Minibinder designs against an anti-sigma factor antagonist

The binder covers a face of the anti-sigma factor antagonist where loops bearing acidic and hydrophobic side chains meet a largely nonpolar stretch of helices. Binding is judged here from predicted structures, so every structure and outcome is computed rather than measured.

Target sequence: MALPQLNVHRHDRNTHALLTLAGEIDLTTAPLVRAALTECLRDGIRTVDVDLTAITFCDGSGLNAFLTAYQIAHEAGTTVQLHHPPPPTARVIEITGSGFLLHELHALPRTPAARRVPAASGGAL

Starting design, an 88-residue minibinder: MEEEEESIEERIEIFLRYLRADFKTAVERFKRRRGRPLTKDEIKEYIFDLLFGYLQAKLKSEELAERIIEEEYSDEIEEMAEEVAGLQ

The two are predicted to dock like this:
């Protein structure tokens, strides 16, 4: 009938997984996010990057799935980072003190050499 | 120190304020997608799971998170669930 409310695509490279999520994360779809993250851990992934660029809605259920997965991964020595959360989601992450989920959205080092590098054509990525 | 860190209690209260703002939309979306309202017990479990996921990540301890919720927030969760169930 209609396309799924949430699509999850996983691409692995070595022990790194990129999860690309598209659509809406709410009470009904959050279990799919949780399952995907759990499967990464079961498969021995050491670094999970979650791309939220194509997410159009994410509420507390979505935040919870990420928080839960982050803690489980952390105990297993696996990193989980969110990238490009929708602005309302990013705001809630900040307000609640959950910034460890973002871990520098742009992976910038502490020292901001990338801020003003006149000769740096490529920069941060 | 000029850099005041919020207590865990303050962080919980901020998080609960966020949850309350979200609940009406969450149950409406569930009903629309699943064709039925959530039961009160499902709403309680939903609220518990949200707070637990938050706390266990913040405290790095499932056991401490569960105890805090059971000892400090059980009545509030019950009250929130009752309110939300009445919105459906």
């Amino acid at each position: 009938m209609a396309l799924p409310q949430l699509n999850v695509h996983r691409h692995d490279r070595n022990t790194h997984a990129l999860l690309t999520l598209a659509g809406e994360i709410d009470l009904t779809t959050a279990p799919l996010v949780r399952a995907a993250l759990t499967e990464c851990l079961r498969d021995g992934i050491r670094t999970v990057d979650v791309d939220l660029t194509a997410i159009t809605f994410c509420d507390g259920s979505g935040l919870n799935a990420f928080l839960t997965a982050y803690q489980i991964a952390h105990e297993a020595g696996t990193t989980v980072q969110l990238h490009h959360p929708p602005p309302p989601t990013a705001r809630v992450i900040e307000i609640t003190g959950s910034g460890f989920l973002l871990h520098e959205l742009h992976a910038l080092p502490r020292t901001p050499a990338a801020r003003r590098v006149p000769a740096a054509s490529g920069g941060a990525l | 120190m000029e850099e005041e860190e919020e207590s865990i209690e303050e962080r919980i209260e901020i998080f609960l304020r966020y949850l309350r703002a979200d609940f009406k939309t969450a149950v409406e979306r569930f009903k629309r997608r699943r064709g039925r309202p959530l039961t009160k017990d499902e709403i309680k479990e939903y609220i518990f799971d949200l707070l637990f996921g938050y706390l266990q990540a913040k405290l790095k301890s499932e056991e401490l998170a569960e105890r805090i919720i059971e000892e400090e927030y059980s009545d509030e969760i019950e009250e929130m669930a009752e309110e939300v169930a009445g919105l459906q």

The binder's first helix runs from target V92 and I95 to the loop holding target E24, D26, L27 and T28. Its second helix lies across target N64, L67 and Q71. Replacements are always in the binder, and each design is compared with the current lead, initially the starting design.

With L50Q/E62R, the modelled interaction gets stronger. Glutamine 50 keeps the leucine's contacts with target G60 and N64 and adds a hydrogen bond to the G60 backbone. In the third helix, arginine 62 forms a salt bridge with target E75, where glutamate had no steady partner. Either new polar contact could account for the gain, and both replacements enter the current lead.

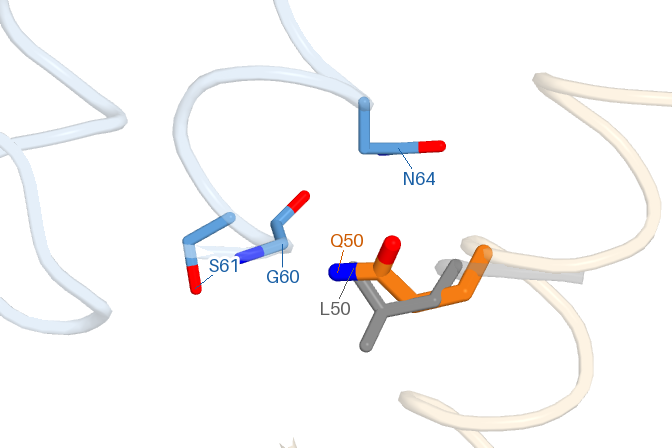
L50Q beside target G60, S61 and N64, with the old side chain gray, the new one orange and target residues blue. Here and below, any dashes link polar atoms that lie close in one sampled model; the description keeps to bonds found in a majority of the models.

Y18F/Q56L makes the modelled interface deteriorate sharply. Without its hydroxyl, binder residue 18 loses a hydrogen bond to the target G60 backbone, though the ring touches G60 and V92. Leucine 56 still meets target Q71, but a nonpolar group may suit that amide poorly. Their separate effects are unknown.

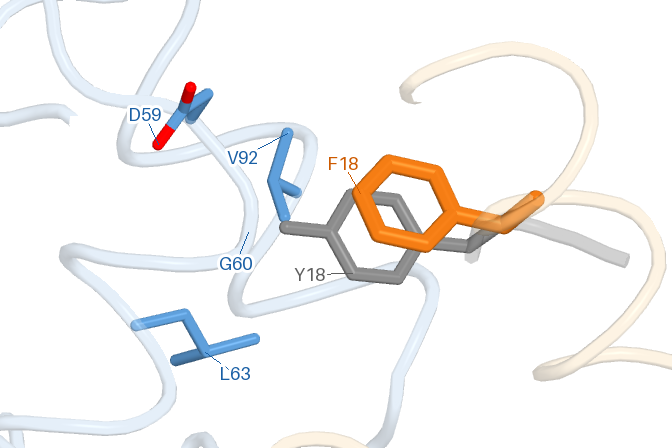
Y18F with target D59, G60, L63 and V92.

D22H/R29E/R62K is far less likely to bind, by the model, which cannot place it reliably. In the lead, binder D22 bonds to the target G60 backbone, R29 pairs with target E24 and D26, and R62 with target E75. Charge reversal at 29 is the natural suspect, since it sets an acid against two others.

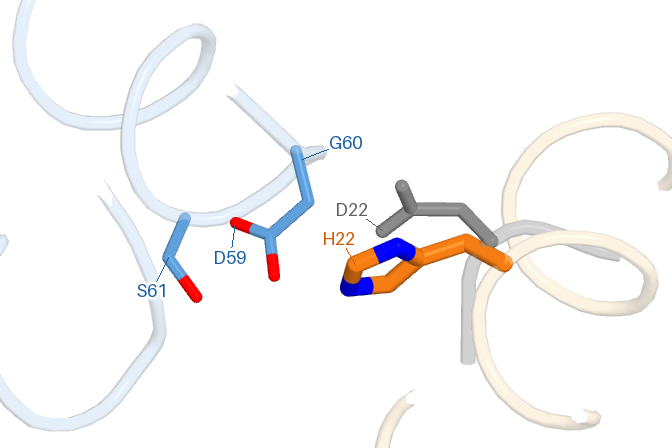
D22H, laid onto the earlier design's pose, near target D59, G60 and S61.

For R33K/R34Q/E72Q, the predicted effect is positive. In the lead, arginine 33 hydrogen-bonds to target Q5 and T28, while the lysine keeps the T28 bond and makes a salt bridge with target D26. Glutamine 34 rests against target T28 as arginine did, and position 72 has no steady contact either way. The lysine may fit the acidic loop better, though it is not tested alone. All three are carried forward.

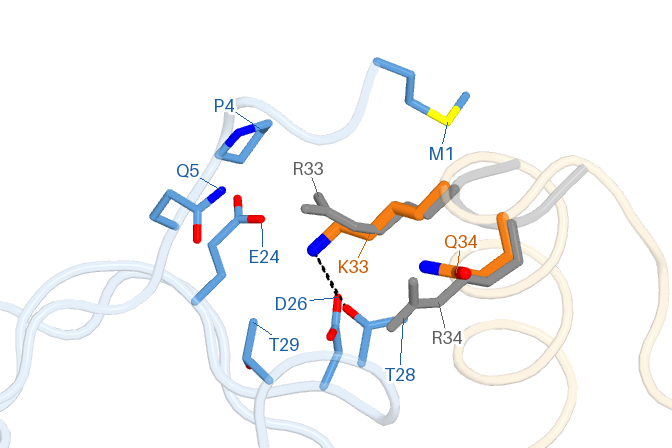
R33K and R34Q near target Q5, E24, D26 and T28.

T25D/R29H has a strongly negative predicted effect, and the binder's position becomes uncertain. Both original residues lie against target F57. Histidine is shorter than arginine and mostly neutral, so it probably cannot keep the salt bridges to target E24 and D26, while aspartate 25 brings negative charge toward an already acidic region.

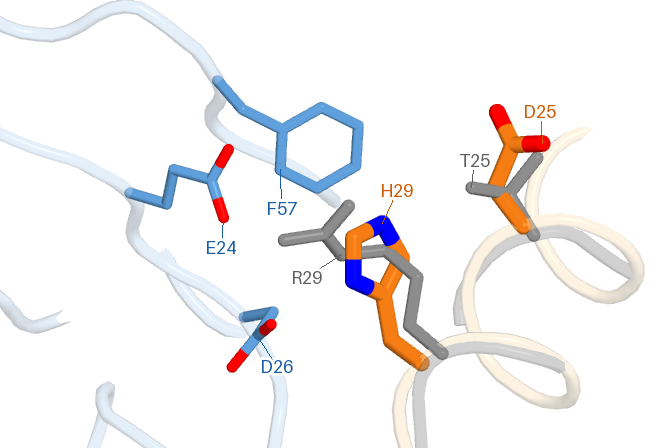
R29H and T25D, laid onto the earlier design's pose, with target E24, D26 and F57.

The modelled interaction gets much weaker with F30L/L38F. Leucine 30 still touches target L27, but phenylalanine 38 loses that contact. Elsewhere, binder K33 stops resting against target T28 and binder K60 meets target H74. Exchanging the ring and the branched chain seems to spoil the fit around target L27, although both residues stay hydrophobic.

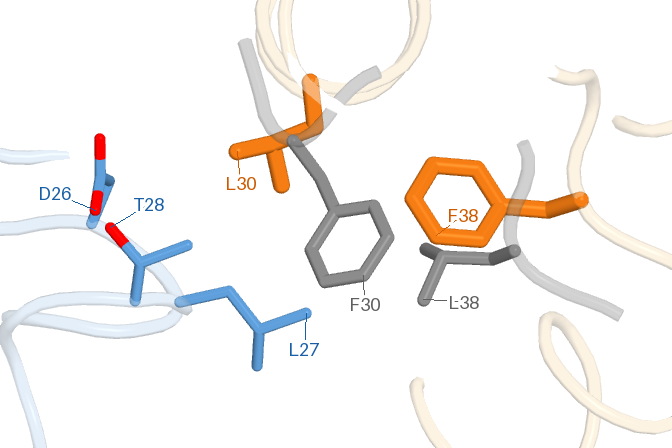
F30L and L38F near target D26, L27 and T28.

Under Y18Q/Q56Y/R62L, the modelled interface deteriorates badly, with no dependable binding arrangement. The design removes the ring that touches target L63 and V92, crowds a larger residue beside target Q71, and gives up the charge that pairs with target E75. Any of these could contribute.

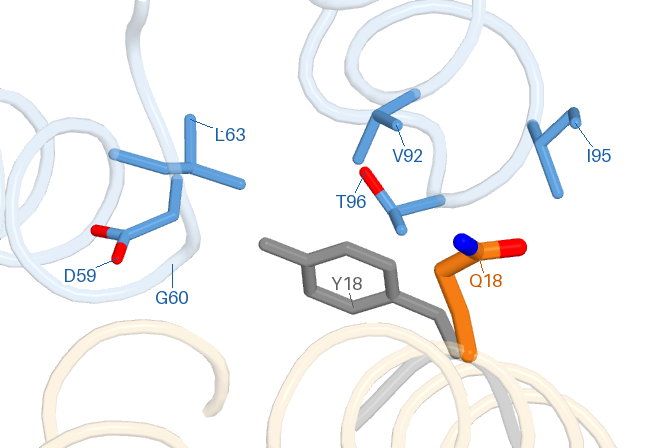
Y18Q, laid onto the earlier design's pose, with target G60, L63 and V92.

The model rates Y18V/K33V much less likely to bind. Valine 18 retains target V92 but loses L63 and the G60 hydrogen bond. Valine 33 still touches target T28, without the hydrogen bond to it or the salt bridge to target D26. Short nonpolar side chains apparently supply too little reach at one site and no charge at the other.

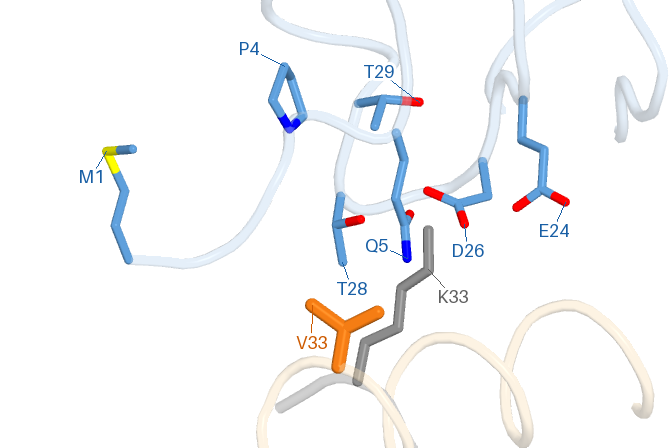
K33V near target E24, D26 and T28.

A26N/R29M also has a large negative predicted effect, leaving the placement unresolved. Methionine offers much of arginine's length but no charge for target E24 and D26. Asparagine adds bulk where alanine only grazes target D59. Like the earlier losses at position 29, this suggests that the positive charge matters.

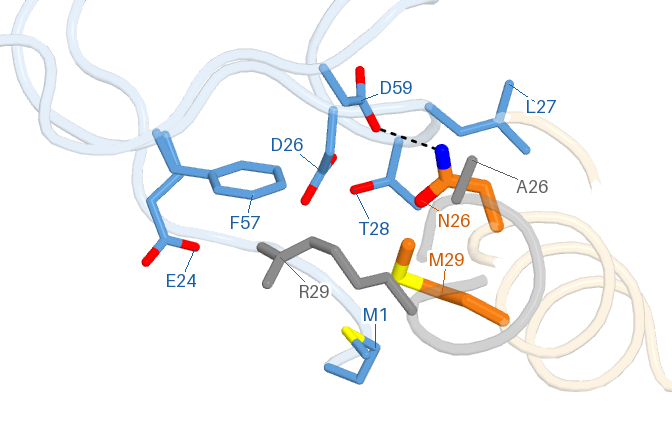
R29M and A26N with target E24, D26, F57 and D59.

With Y18F/K60G/R62E, the modelled interaction gets weaker. Phenylalanine 18 touches target G60 and V92, but the hydrogen bond and the L63 contact go. Binder position 60 is marginal to the interface before and after. Glutamate 62 gives up the salt bridge with target E75, a plausible part of the cost.

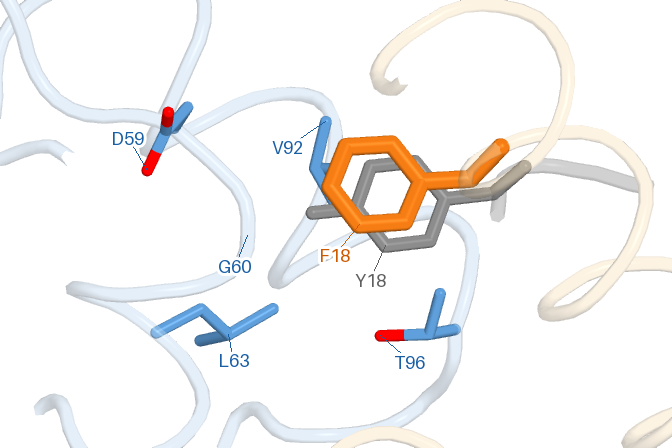
Y18F with target G60, L63, V92 and T96.

Y18E/K60F makes the modelled interface deteriorate severely. Glutamate 18 only brushes target V92, I95 and T96, and a charge is probably ill suited to this largely nonpolar patch. Phenylalanine 60 settles against target H74, which lysine merely skimmed, while binder Q34 loses target T28.

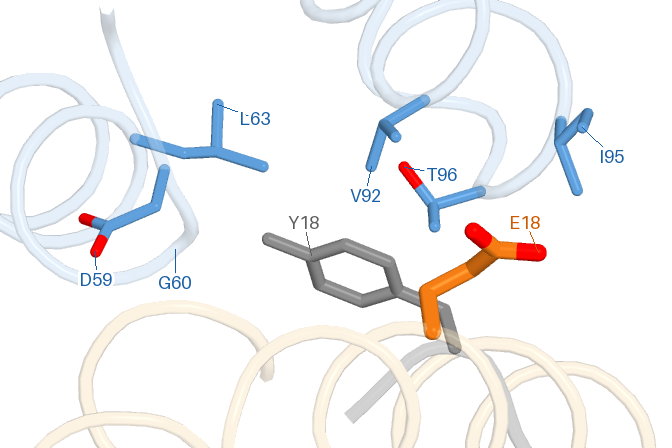
Y18E among target L63, V92, I95 and T96.

The modelled interaction gets much stronger with Y18F/A57V. Valine 57 keeps alanine's contacts with target L67 and F100 and also reaches Y70, so its extra methyl groups appear to fill a hydrophobic hollow. Phenylalanine 18 lies against target G60 and V92, and binder F30 gains target T28. The gain comes despite lost hydrogen bonds from binder 18 and Q50 to target G60, and from binder D49 to target N64. Because Y18F also occurs in two weaker designs, valine is the likelier cause, though neither is isolated. Both join the current lead.

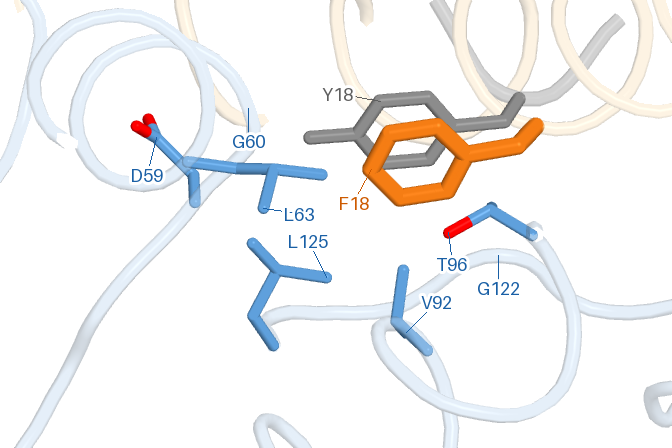
Y18F with target D59, G60, L63 and V92.

Q50I/Q56L/K58L is less likely to bind, by the model. Isoleucine 50 still meets target G60 and N64, and leucine 56 target Q71, but leucine 58 loses lysine's hydrogen bond to the target G97 backbone. The binder shifts, bringing its F23 against target L27. Nonpolar side chains may be poorer partners for the target's amides here.

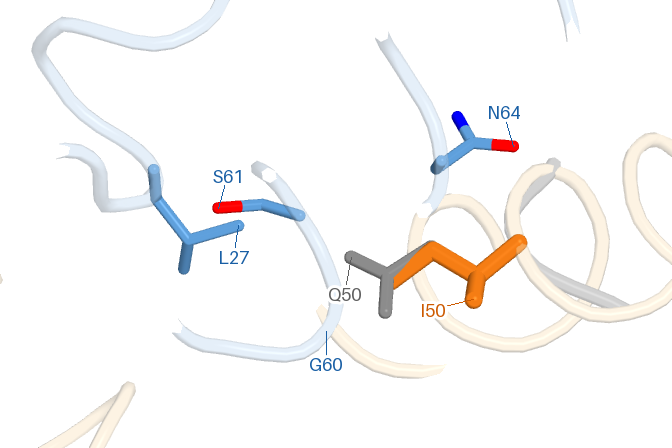
Q50I with target G60, S61 and N64.

D22S/K58L leaves the modelled interface about as good as before, and the current lead stays. Serine 22 keeps the hydrogen bond to the target G60 backbone while removing a negative charge beside target D59. Leucine 58 again loses target G97, and binder F18 gains target T96. A benefit and a cost may cancel, or both may be minor.

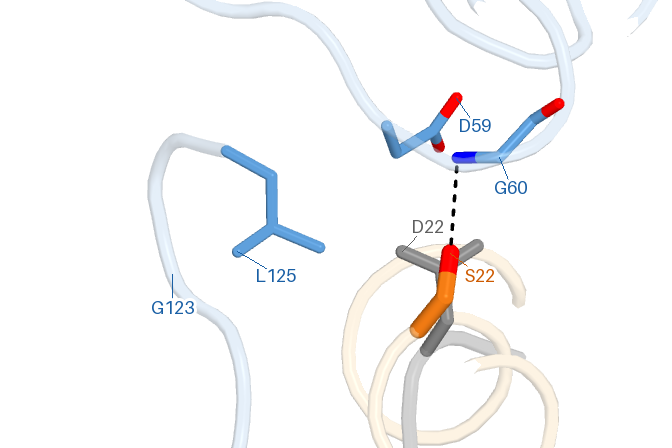
D22S beside target D59 and G60.

The predicted effect of F23D/T25I/F30I is heavily negative, and the model finds no trustworthy placement. The design alters binder 25, which meets target F57, and removes the ring at 30 that covers target L27 and T28. Binder F23 has no steady target contact, but aspartate there could unsettle the binder's own fold.

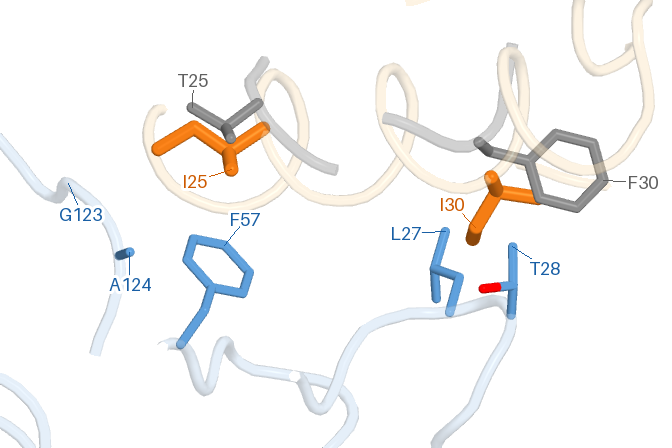
F30I and T25I, laid onto the earlier design's pose, with target L27, T28 and F57.

With E4A/S7E, the modelled interaction is essentially unchanged. Both positions lie near the binder's N terminus and have no steady target contact before or after. Neither replacement is kept.

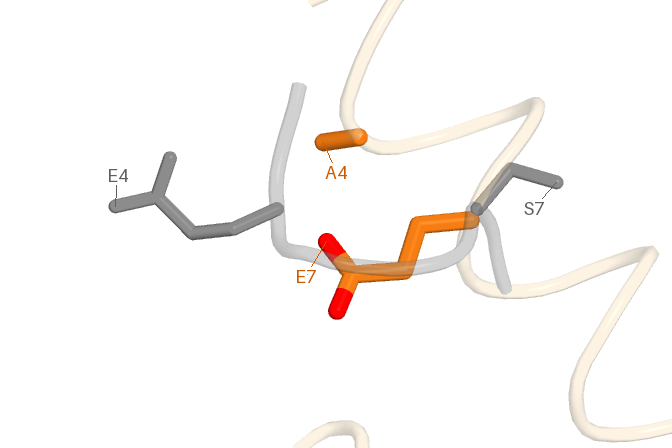
E4A and S7E, with the old binder laid onto the new pose and no target residue near enough to draw.

The best design overall carries Y18F/R33K/R34Q/L50Q/A57V/E62R/E72Q. Its predicted interface is confident and far better than that of the starting design.

Final sequence: MEEEEESIEERIEIFLRFLRADFKTAVERFKRKQGRPLTKDEIKEYIFDQLFGYLQVKLKSRELAERIIEEQYSDEIEEMAEEVAGLQ

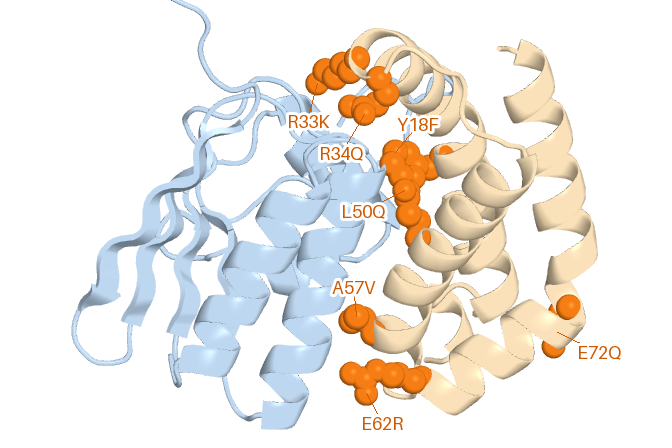
The final complex, with the target pale blue, the binder pale orange and side chains that differ from the start as orange spheres.

The predictions favor positive charge facing the target's acids: binder R29 and K33 at target E24 and D26, and binder R62 at target E75. Every design that replaces R29 loses a reliable placement, although each carries other replacements too.

They also favor well-fitted hydrophobic groups: an aromatic ring at binder 18 against target V92, phenylalanine at 30 over target L27 and T28, and valine at 57 among target L67, Y70 and F100. Binder I14, F15, Y46 and Y54 contact target I95, T96, L27 and L67 respectively, but are never varied. Glutamines at binder 50 and 56 face target N64 and Q71 in the best design, and either aspartate or serine at 22 can bond to the target G60 backbone.

The predictions argue against removing positive charge or adding acids near target E24 and D26, putting small or polar residues at binder 18, and replacing the side chains around target L27 on hydrophobicity alone.